The target was hydroxyacylglutathione hydrolase GloC, from Pseudomonadota.

Target sequence: MYGFPNVRSFIPDRWLAQGDTVRFGNVELQVLHCPGHTPGHVVFFSDAARLAFVGDVLFKGSVGRTDFPRGDFDALMDSIRLKLWPLGDDVTFISGHGPSSTFGEERKYTPFLSGRFG

Starting nanobody, numbered sequentially along the chain: QVQLVESGGGLVQAGGSLRLSCAASRRTDGIIYMAWFRQAPGKEREFVAKINWATGITTYGDSVKGRFTISRDNAEYLVYLQMDSLKPEDTAVYYCAALIAVYRGPRITLNEYWGQGTQVTVSS

This is the structural model for those sequences.
């Protein structure tokens, strides 16, 4: 993947809100509030690069865990469906761990993300 | 491997009621949802209702809202579907389903489990 830094490790979540824009060098990122893994989790999106930094929200073939005291599985699914899928199937995402994937690949082929459970 | 066993299906007249039950074959950690689906002949499988296992929050398909109620017994690993004001169009095979998490570091693996189904037939 092209060499974007791990933006989450440099910018505290509690200063960022849905719709903010963050500049890091010559890169401009849109901030999306995506709770569920934690209440304050944010995702960074580059529309120019069609690239998202999703932290622990979404993984190839999986999603972030929600069994910690402030986790919320329904909130996480809403975050993915309402905030991430609308960005487009072509968007590549980079997780906090593991391999990358695209929103389209996960939306179509990861069964619990297809909306089958309502 | 968890097995889901449905019971309570049968024949009932329009306007009647029926209660479906679903039991997990053993105690199961990691249940996210328990749910009911149905499939009428010639149609695709349709979501009916789900219950968030931890919170008890319920969600219903549009065609059954106000008539069907999903409920649970956490201690016995049971889920129920109370079906009231039944219509002929409710005729279908009803399936119990579970979405169960296994935690692996920061991520989860989600597995779907399905029962064999129970027939509900609503006569006019």
């Amino acid at each position: 993947m092209y060499g974007f830094p791990n933006v989450r490790s440099f910018i505290p979540d509690r200063w960022l809100a849905q719709g903010d824009t963050v500049r890091f060098g010559n890169v401009e990122l849109q901030v999306l509030h995506c709770p569920g893994h934690t209440p304050g989790h944010v995702v960074f999106f580059s529309d120019a690069a069609r690239l998202a930094f999703v932290g622990d929200v979404l993984f190839k073939g999986s999603v972030g865990r929600t069994d910690f005291p402030r986790g919320d599985f329904d909130a996480l699914m809403d975050s993915i469906r309402l905030k991430l899928w609308p960005l487009g199937d072509d968007v590549t995402f980079i997780s906090g761990h593991g391999p990358s994937s695209t929103f389209g690949e996960e939306r179509k082929y990861t069964p619990f993300l297809s909306g089958r459970f309502g | 491997q968890v097995q889901l066993v449905e019971s309570g299906g049968g024949l009932v007249q329009a306007g009647g009621s029926l209660r479906l039950s679903c039991a997990a074959s053993r105690r199961t950690d990691g249940i996210i949802y328990m749910a009911w689906f149905r499939q009428a002949p010639g149609k695709e499988r349709e979501f009916v209702a789900k219950i968030n296992w931890a919170t008890g929050i319920t969600t219903y398909g549009d065609s059954v809202k106000g008539r069907f109620t999903i409920s649970r017994d956490n201690a016995e690993y049971l889920v129920y579907l109370q079906m009231d004001s039944l219509k002929p169009e409710d005729t279908a095979v009803y399936y119990c389903a579970a979405l169960i998490a296994v935690y692996r570091g920061p991520r989860i693996t989600l597995n779907e489990y399905w029962g064999q189904g129970t027939q509900v037939t609503v006569s006019s």

Every structure and every effect on binding described here was computed, not measured.

## Mutant 1

We begin with Tyr33Phe + Leu110Trp. In CDR1, Tyr33 hydrogen-bonded to the target's Asp74 and touched its Phe73 and Phe117; in CDR3, Leu110 lay against target Phe73 and Phe112. The pair was predicted to be very damaging, and the complex could not be modelled reliably. Losing the hydroxyl, crowding in a tryptophan, or both could have been responsible.

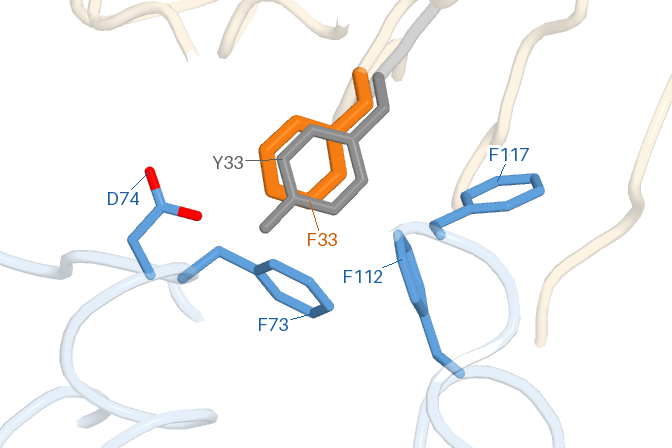
Tyr33Phe near Phe73, Asp74, Phe112 and Phe117, with the old side chain gray, the new one orange and target residues blue. These views use one predicted model apiece and draw its polar contacts as dashes; only those that persist from model to model count as bonds in the text.

## Mutant 2

Ala35Leu enlarged a small CDR1 residue that touched the target's Phe117. This mutant was predicted to bind better and became the parent, the design to beat. Leucine probably filled the space beside the ring more completely. Binder Tyr33 and Ala97 lost touch with Phe117, but binder Lys50 gained a hydrogen bond to the backbone of target Gly118.

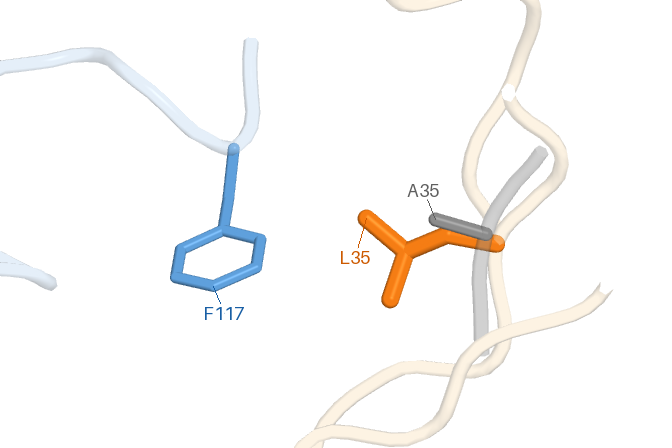
Ala35Leu beside target Phe117.

## Mutant 3

Next came Tyr33Lys + Arg107Met. Tyr33 still met the target's Phe73 and Asp74, while Arg107, in CDR3, rested on target Phe59 and Ser62. These mutations were expected to hurt badly, and no dependable arrangement emerged. Lysine might in principle pair with Asp74, but it lacks tyrosine's flat packing surface. Its effect could not be separated from methionine's.

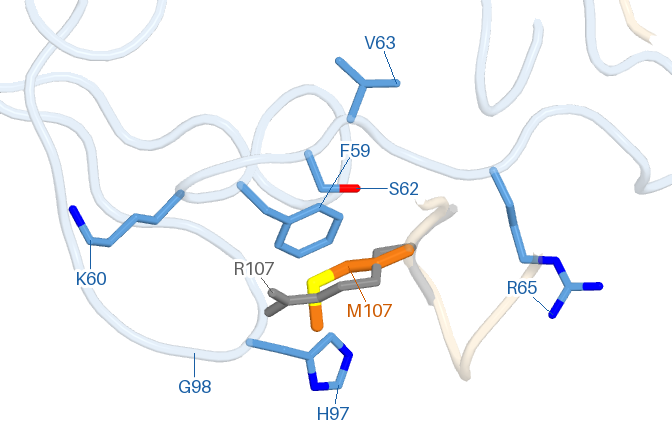
Arg107Met with target Phe59, Ser62 and their neighbours.

## Mutant 4

Leu35Phe placed an aromatic ring where leucine met the target's Phe117. The mutant was predicted to bind worse. Phe35 still reached Phe117, but binder Leu99 no longer did, and binder Lys50 lost its bond to target Gly118. The rigid ring seemed to displace its neighbours.

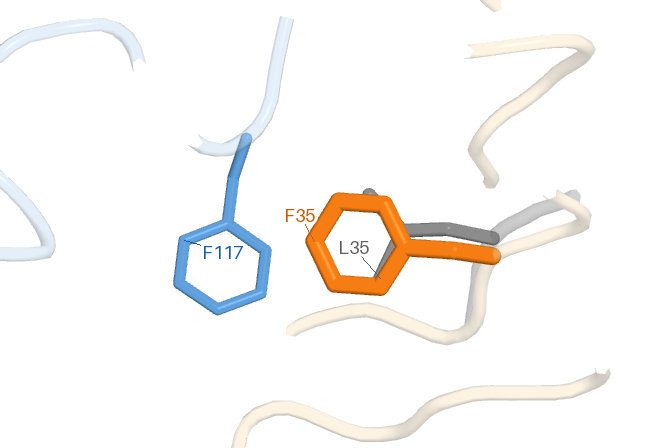
Leu35Phe next to target Phe117.

## Mutant 5

With Leu35Glu, that same contact with target Phe117 was handed to an acid. This was expected to hurt. Glu35 formed a salt bridge with target Arg116 instead of touching Phe117, and binder Lys50 lost its bonds to the target backbone. The new charge pair apparently did not repay those losses.

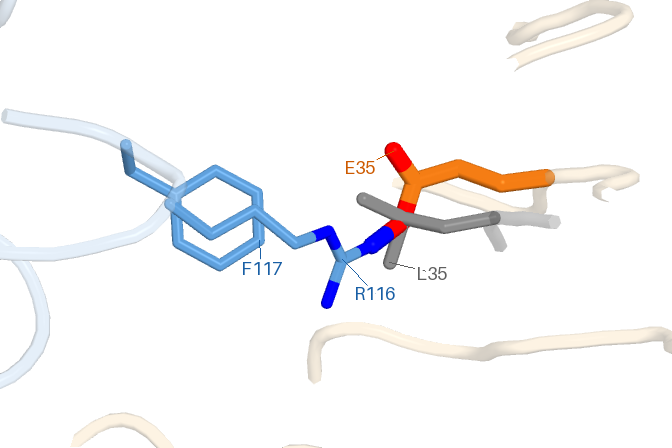
Leu35Glu with target Arg116 and Phe117.

## Mutant 6

Leu35Asp + Leu99Ser replaced leucines in CDR1 and CDR3 that both leaned on the target's Phe117. The prediction was for far worse binding, with no trustworthy placement of the nanobody. Short polar side chains probably left the ring without enough hydrophobic cover.

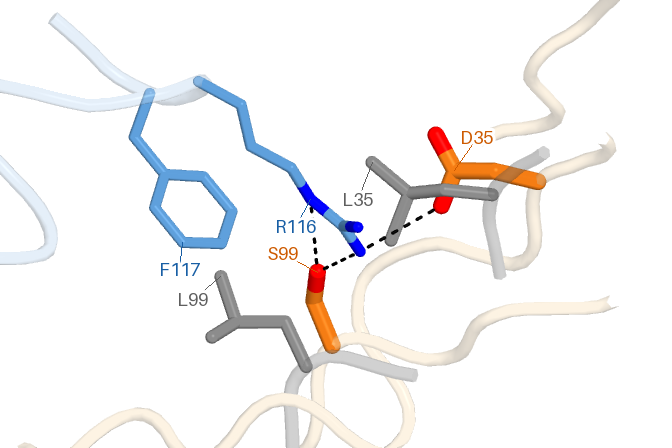
Leu35Asp and Leu99Ser near target Arg116 and Phe117.

## Mutant 7

Now to CDR3, with Pro106Tyr + Ile108Leu. Pro106 touched target Phe59 and His97 and made a main-chain hydrogen bond with Arg65. Ile108 bonded through its backbone to target Ser62 and Val63, and packed against Val63, Arg65 and Phe73.

The combination was predicted to be advantageous and became the parent. Tyr106 kept the His97 contact and the Arg65 bond. Leu108 gave up the Ser62 bond but added contact with target Gly64. Branching farther from the backbone may have fitted this strand better, although neither mutation was tried alone.

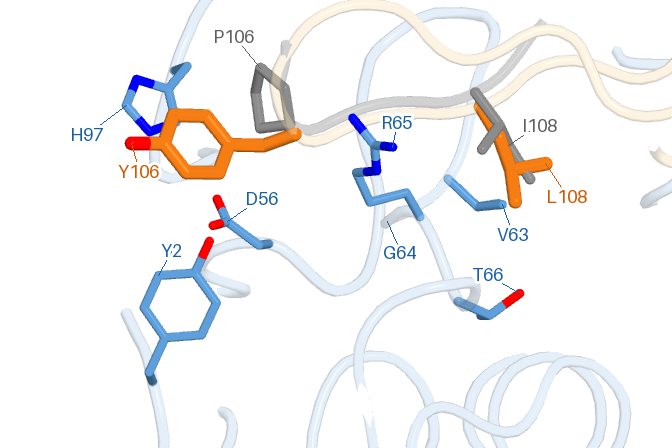
Pro106Tyr and Ile108Leu among target Val63, Gly64, Arg65 and His97.

## Mutant 8

In Arg107Ser + Asn111Asp, also in CDR3, the arginine had rested on the target's Phe59 and Ser62, whereas the asparagine had no consistent partner. The mutant was predicted to bind better, and both mutations were carried forward.

Ser107 kept Phe59 and hydrogen-bonded to Ser62, while binder Tyr106 lost its main-chain bond to target Arg65. Asp111 made no lasting contact. The serine's bond was one plausible cause; another was reduced positive charge near the target's arginines.

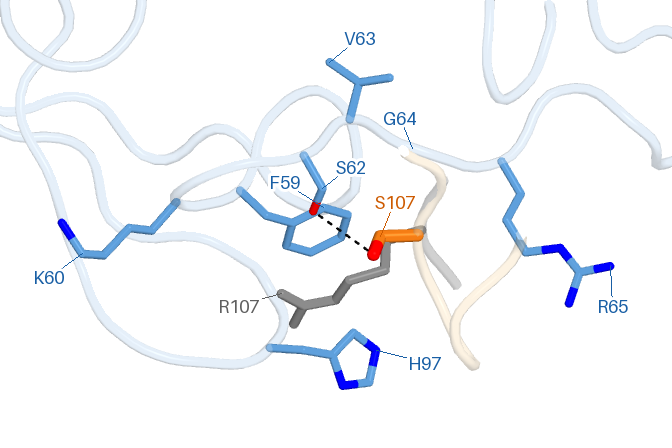
Arg107Ser beside target Phe59, Lys60 and Ser62.

## Mutant 9

Leu99Ile + Leu108Ile swapped leucines for their isomer. Leu99 touched target Phe117, and Leu108 lay along target Val63, Gly64, Arg65 and Phe73. Much worse binding was predicted. Yet only the Gly64 contact disappeared, so the contacts hardly explained the size of the drop. Branching close to the backbone may have fitted poorly at either site.

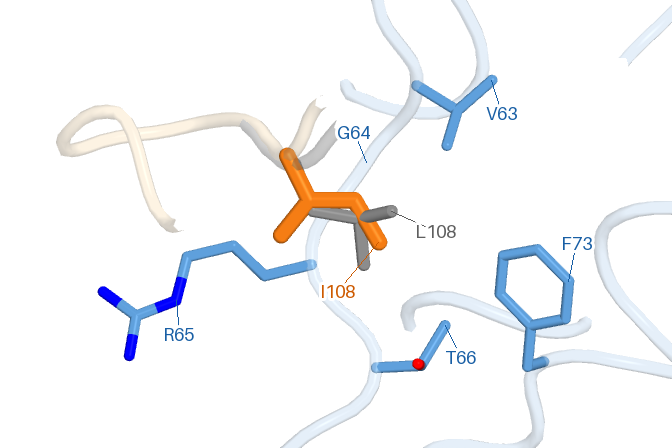
Leu108Ile alongside target Val63, Gly64, Arg65 and Phe73.

## Mutant 10

Then came Lys50Leu + Tyr106Ile. Lys50, in CDR2, hydrogen-bonded to the backbone of target Phe117 and Gly118, despite lying near the target's positively charged Arg81. Tyr106 touched target Phe59 and His97. The pair was expected to hurt severely, and the binding geometry became uncertain. Leucine's side chain cannot donate hydrogen bonds, which offered one explanation, but isoleucine may also have contributed.

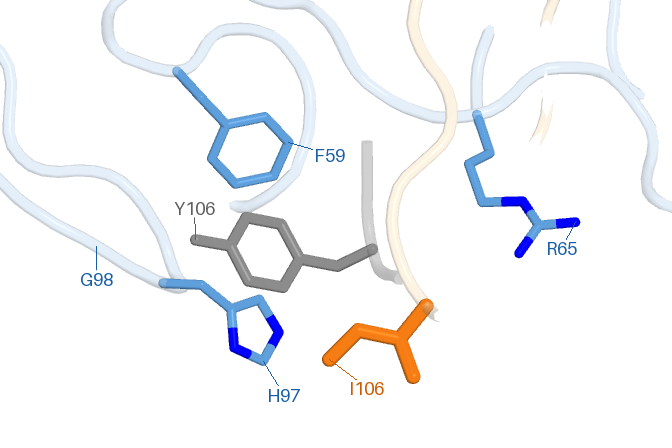
Tyr106Ile, overlaid on the parent's pose, near target Phe59, Arg65 and His97.

## Mutant 11

Leu35Trp put the largest side chain in place of the leucine touching target Phe117. It was predicted to be highly damaging. Trp35 reached the ring, but the binder's framework Phe47 lost both Phe117 and Gly118, and binder Lys50 lost its bond to Phe117. As with phenylalanine, the space appeared to be overfilled.

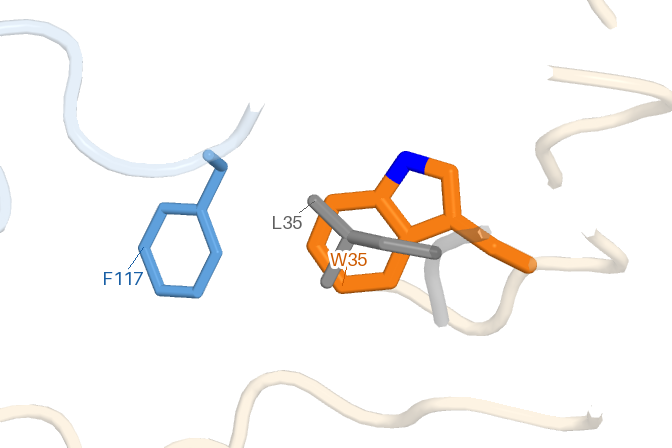
Leu35Trp against target Phe117.

## Mutant 12

Lys50Arg changed the residue that bonded to the backbone of target Phe117 and Gly118. The mutation was predicted to be tolerated, with no clear gain, so the parent stayed. Arginine preserved those bonds, suggesting that either long, positively charged donor could serve.

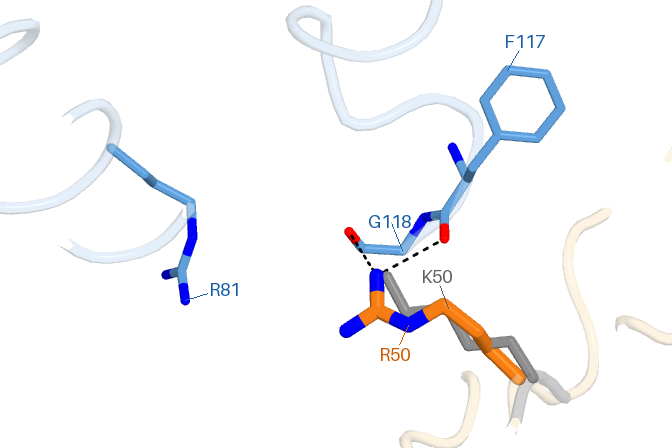
Lys50Arg with target Arg81, Phe117 and Gly118.

## Mutant 13

Tyr106Leu removed the ring that sat against the target's Phe59 and His97. Predicted binding was about the same, and tyrosine was retained. Leu106 touched target Phe68 instead and recovered the main-chain bond with target Arg65. One set of contacts seemed to compensate for the other.

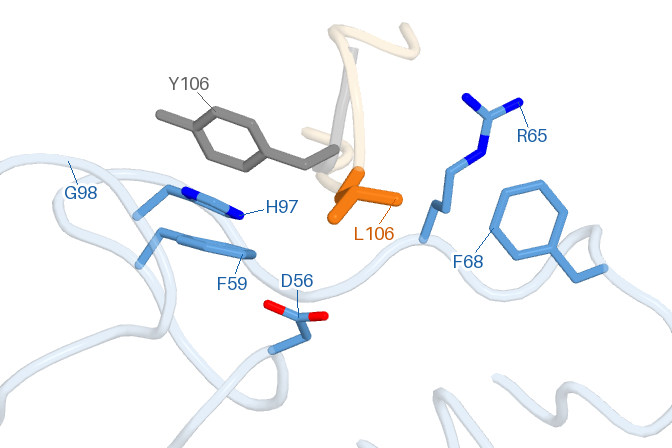
Tyr106Leu among target Phe59, Arg65, Phe68 and His97.

## Mutant 14

Leu99Phe + Glu112Leu altered CDR3 residues that both touched target Phe117; Glu112 also formed a salt bridge with target Arg116. This mutant was predicted to bind far worse. Phe99 kept its contact, but Leu112 only grazed Phe117, and binder Lys50 lost its bond to target Gly118. The missing salt bridge or crowding by Phe99 probably outweighed contacts gained elsewhere in CDR3.

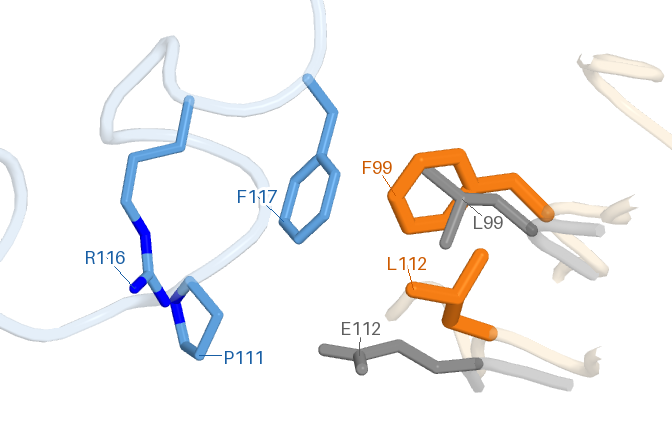
Leu99Phe and Glu112Leu near target Pro111, Arg116 and Phe117.

## Mutant 15

Consider Tyr103His + Ser107Tyr. In CDR3, Tyr103 lay on target Arg65 and Asp67, and Ser107 touched target Phe59 and hydrogen-bonded to Ser62. The mutations were expected to hurt a great deal. Both new residues kept the same neighbours, but position 107 lost its hydrogen bond. Binder Leu108 now bonded to Ser62, and binder Thr109 lost contact with it. Tyrosine's bulk may have shifted the loop, though the smaller histidine could also have mattered.

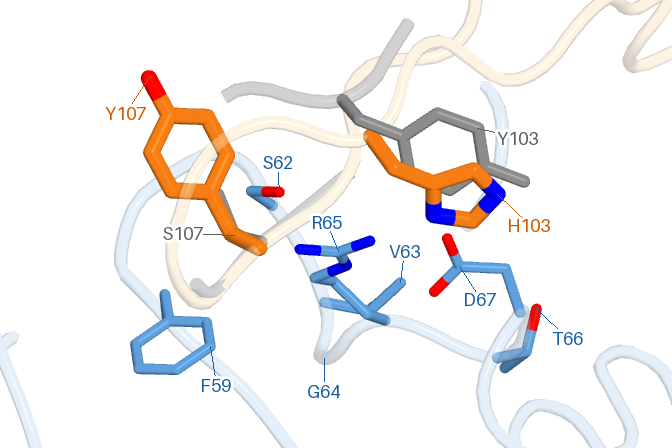
Tyr103His and Ser107Tyr with target Phe59, Ser62, Arg65 and Asp67.

## What the predictions favored

The best design was mutant 8, carrying Ala35Leu + Pro106Tyr + Arg107Ser + Ile108Leu + Asn111Asp. It was predicted to bind far better than the starting nanobody, with a confidently modelled interface.

Final sequence: QVQLVESGGGLVQAGGSLRLSCAASRRTDGIIYMLWFRQAPGKEREFVAKINWATGITTYGDSVKGRFTISRDNAEYLVYLQMDSLKPEDTAVYYCAALIAVYRGYSLTLDEYWGQGTQVTVSS

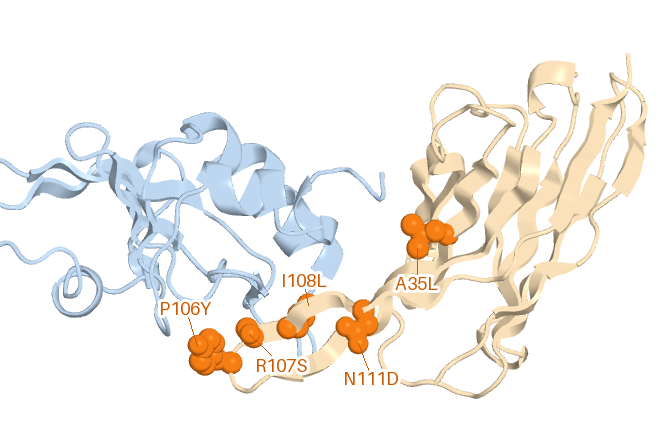
The final complex, with the target pale blue, the binder pale orange and side chains that differ from the start as orange spheres.

So what did this target want? Around its Phe117, the predictions favored a snug hydrophobic enclosure of binder Leu35, Phe37, Phe47 and Leu99. Position 35 gave the clearest lesson: leucine beat alanine, while aromatics and glutamate fell short of leucine. Nearby, the best design kept lysine at 50, where arginine also served, for the target's terminal backbone, and Glu112 for target Arg116.

On the target's Phe73 and Asp74 helix, it combined packing from binder Ile32, Tyr33 and Leu110 with hydrogen bonds from Tyr33 and Asn52. Along target residues 62 to 67, the predictions favored main-chain pairing, with tyrosine at binder position 103, tyrosine or leucine at 106, a small polar serine at 107 and leucine at 108, though most of that evidence came from paired mutations.

The predictions argued against crowding Phe117 or covering it with polar side chains and, less certainly, against giving up the polar contacts of binder positions 33, 50, 107 and 112.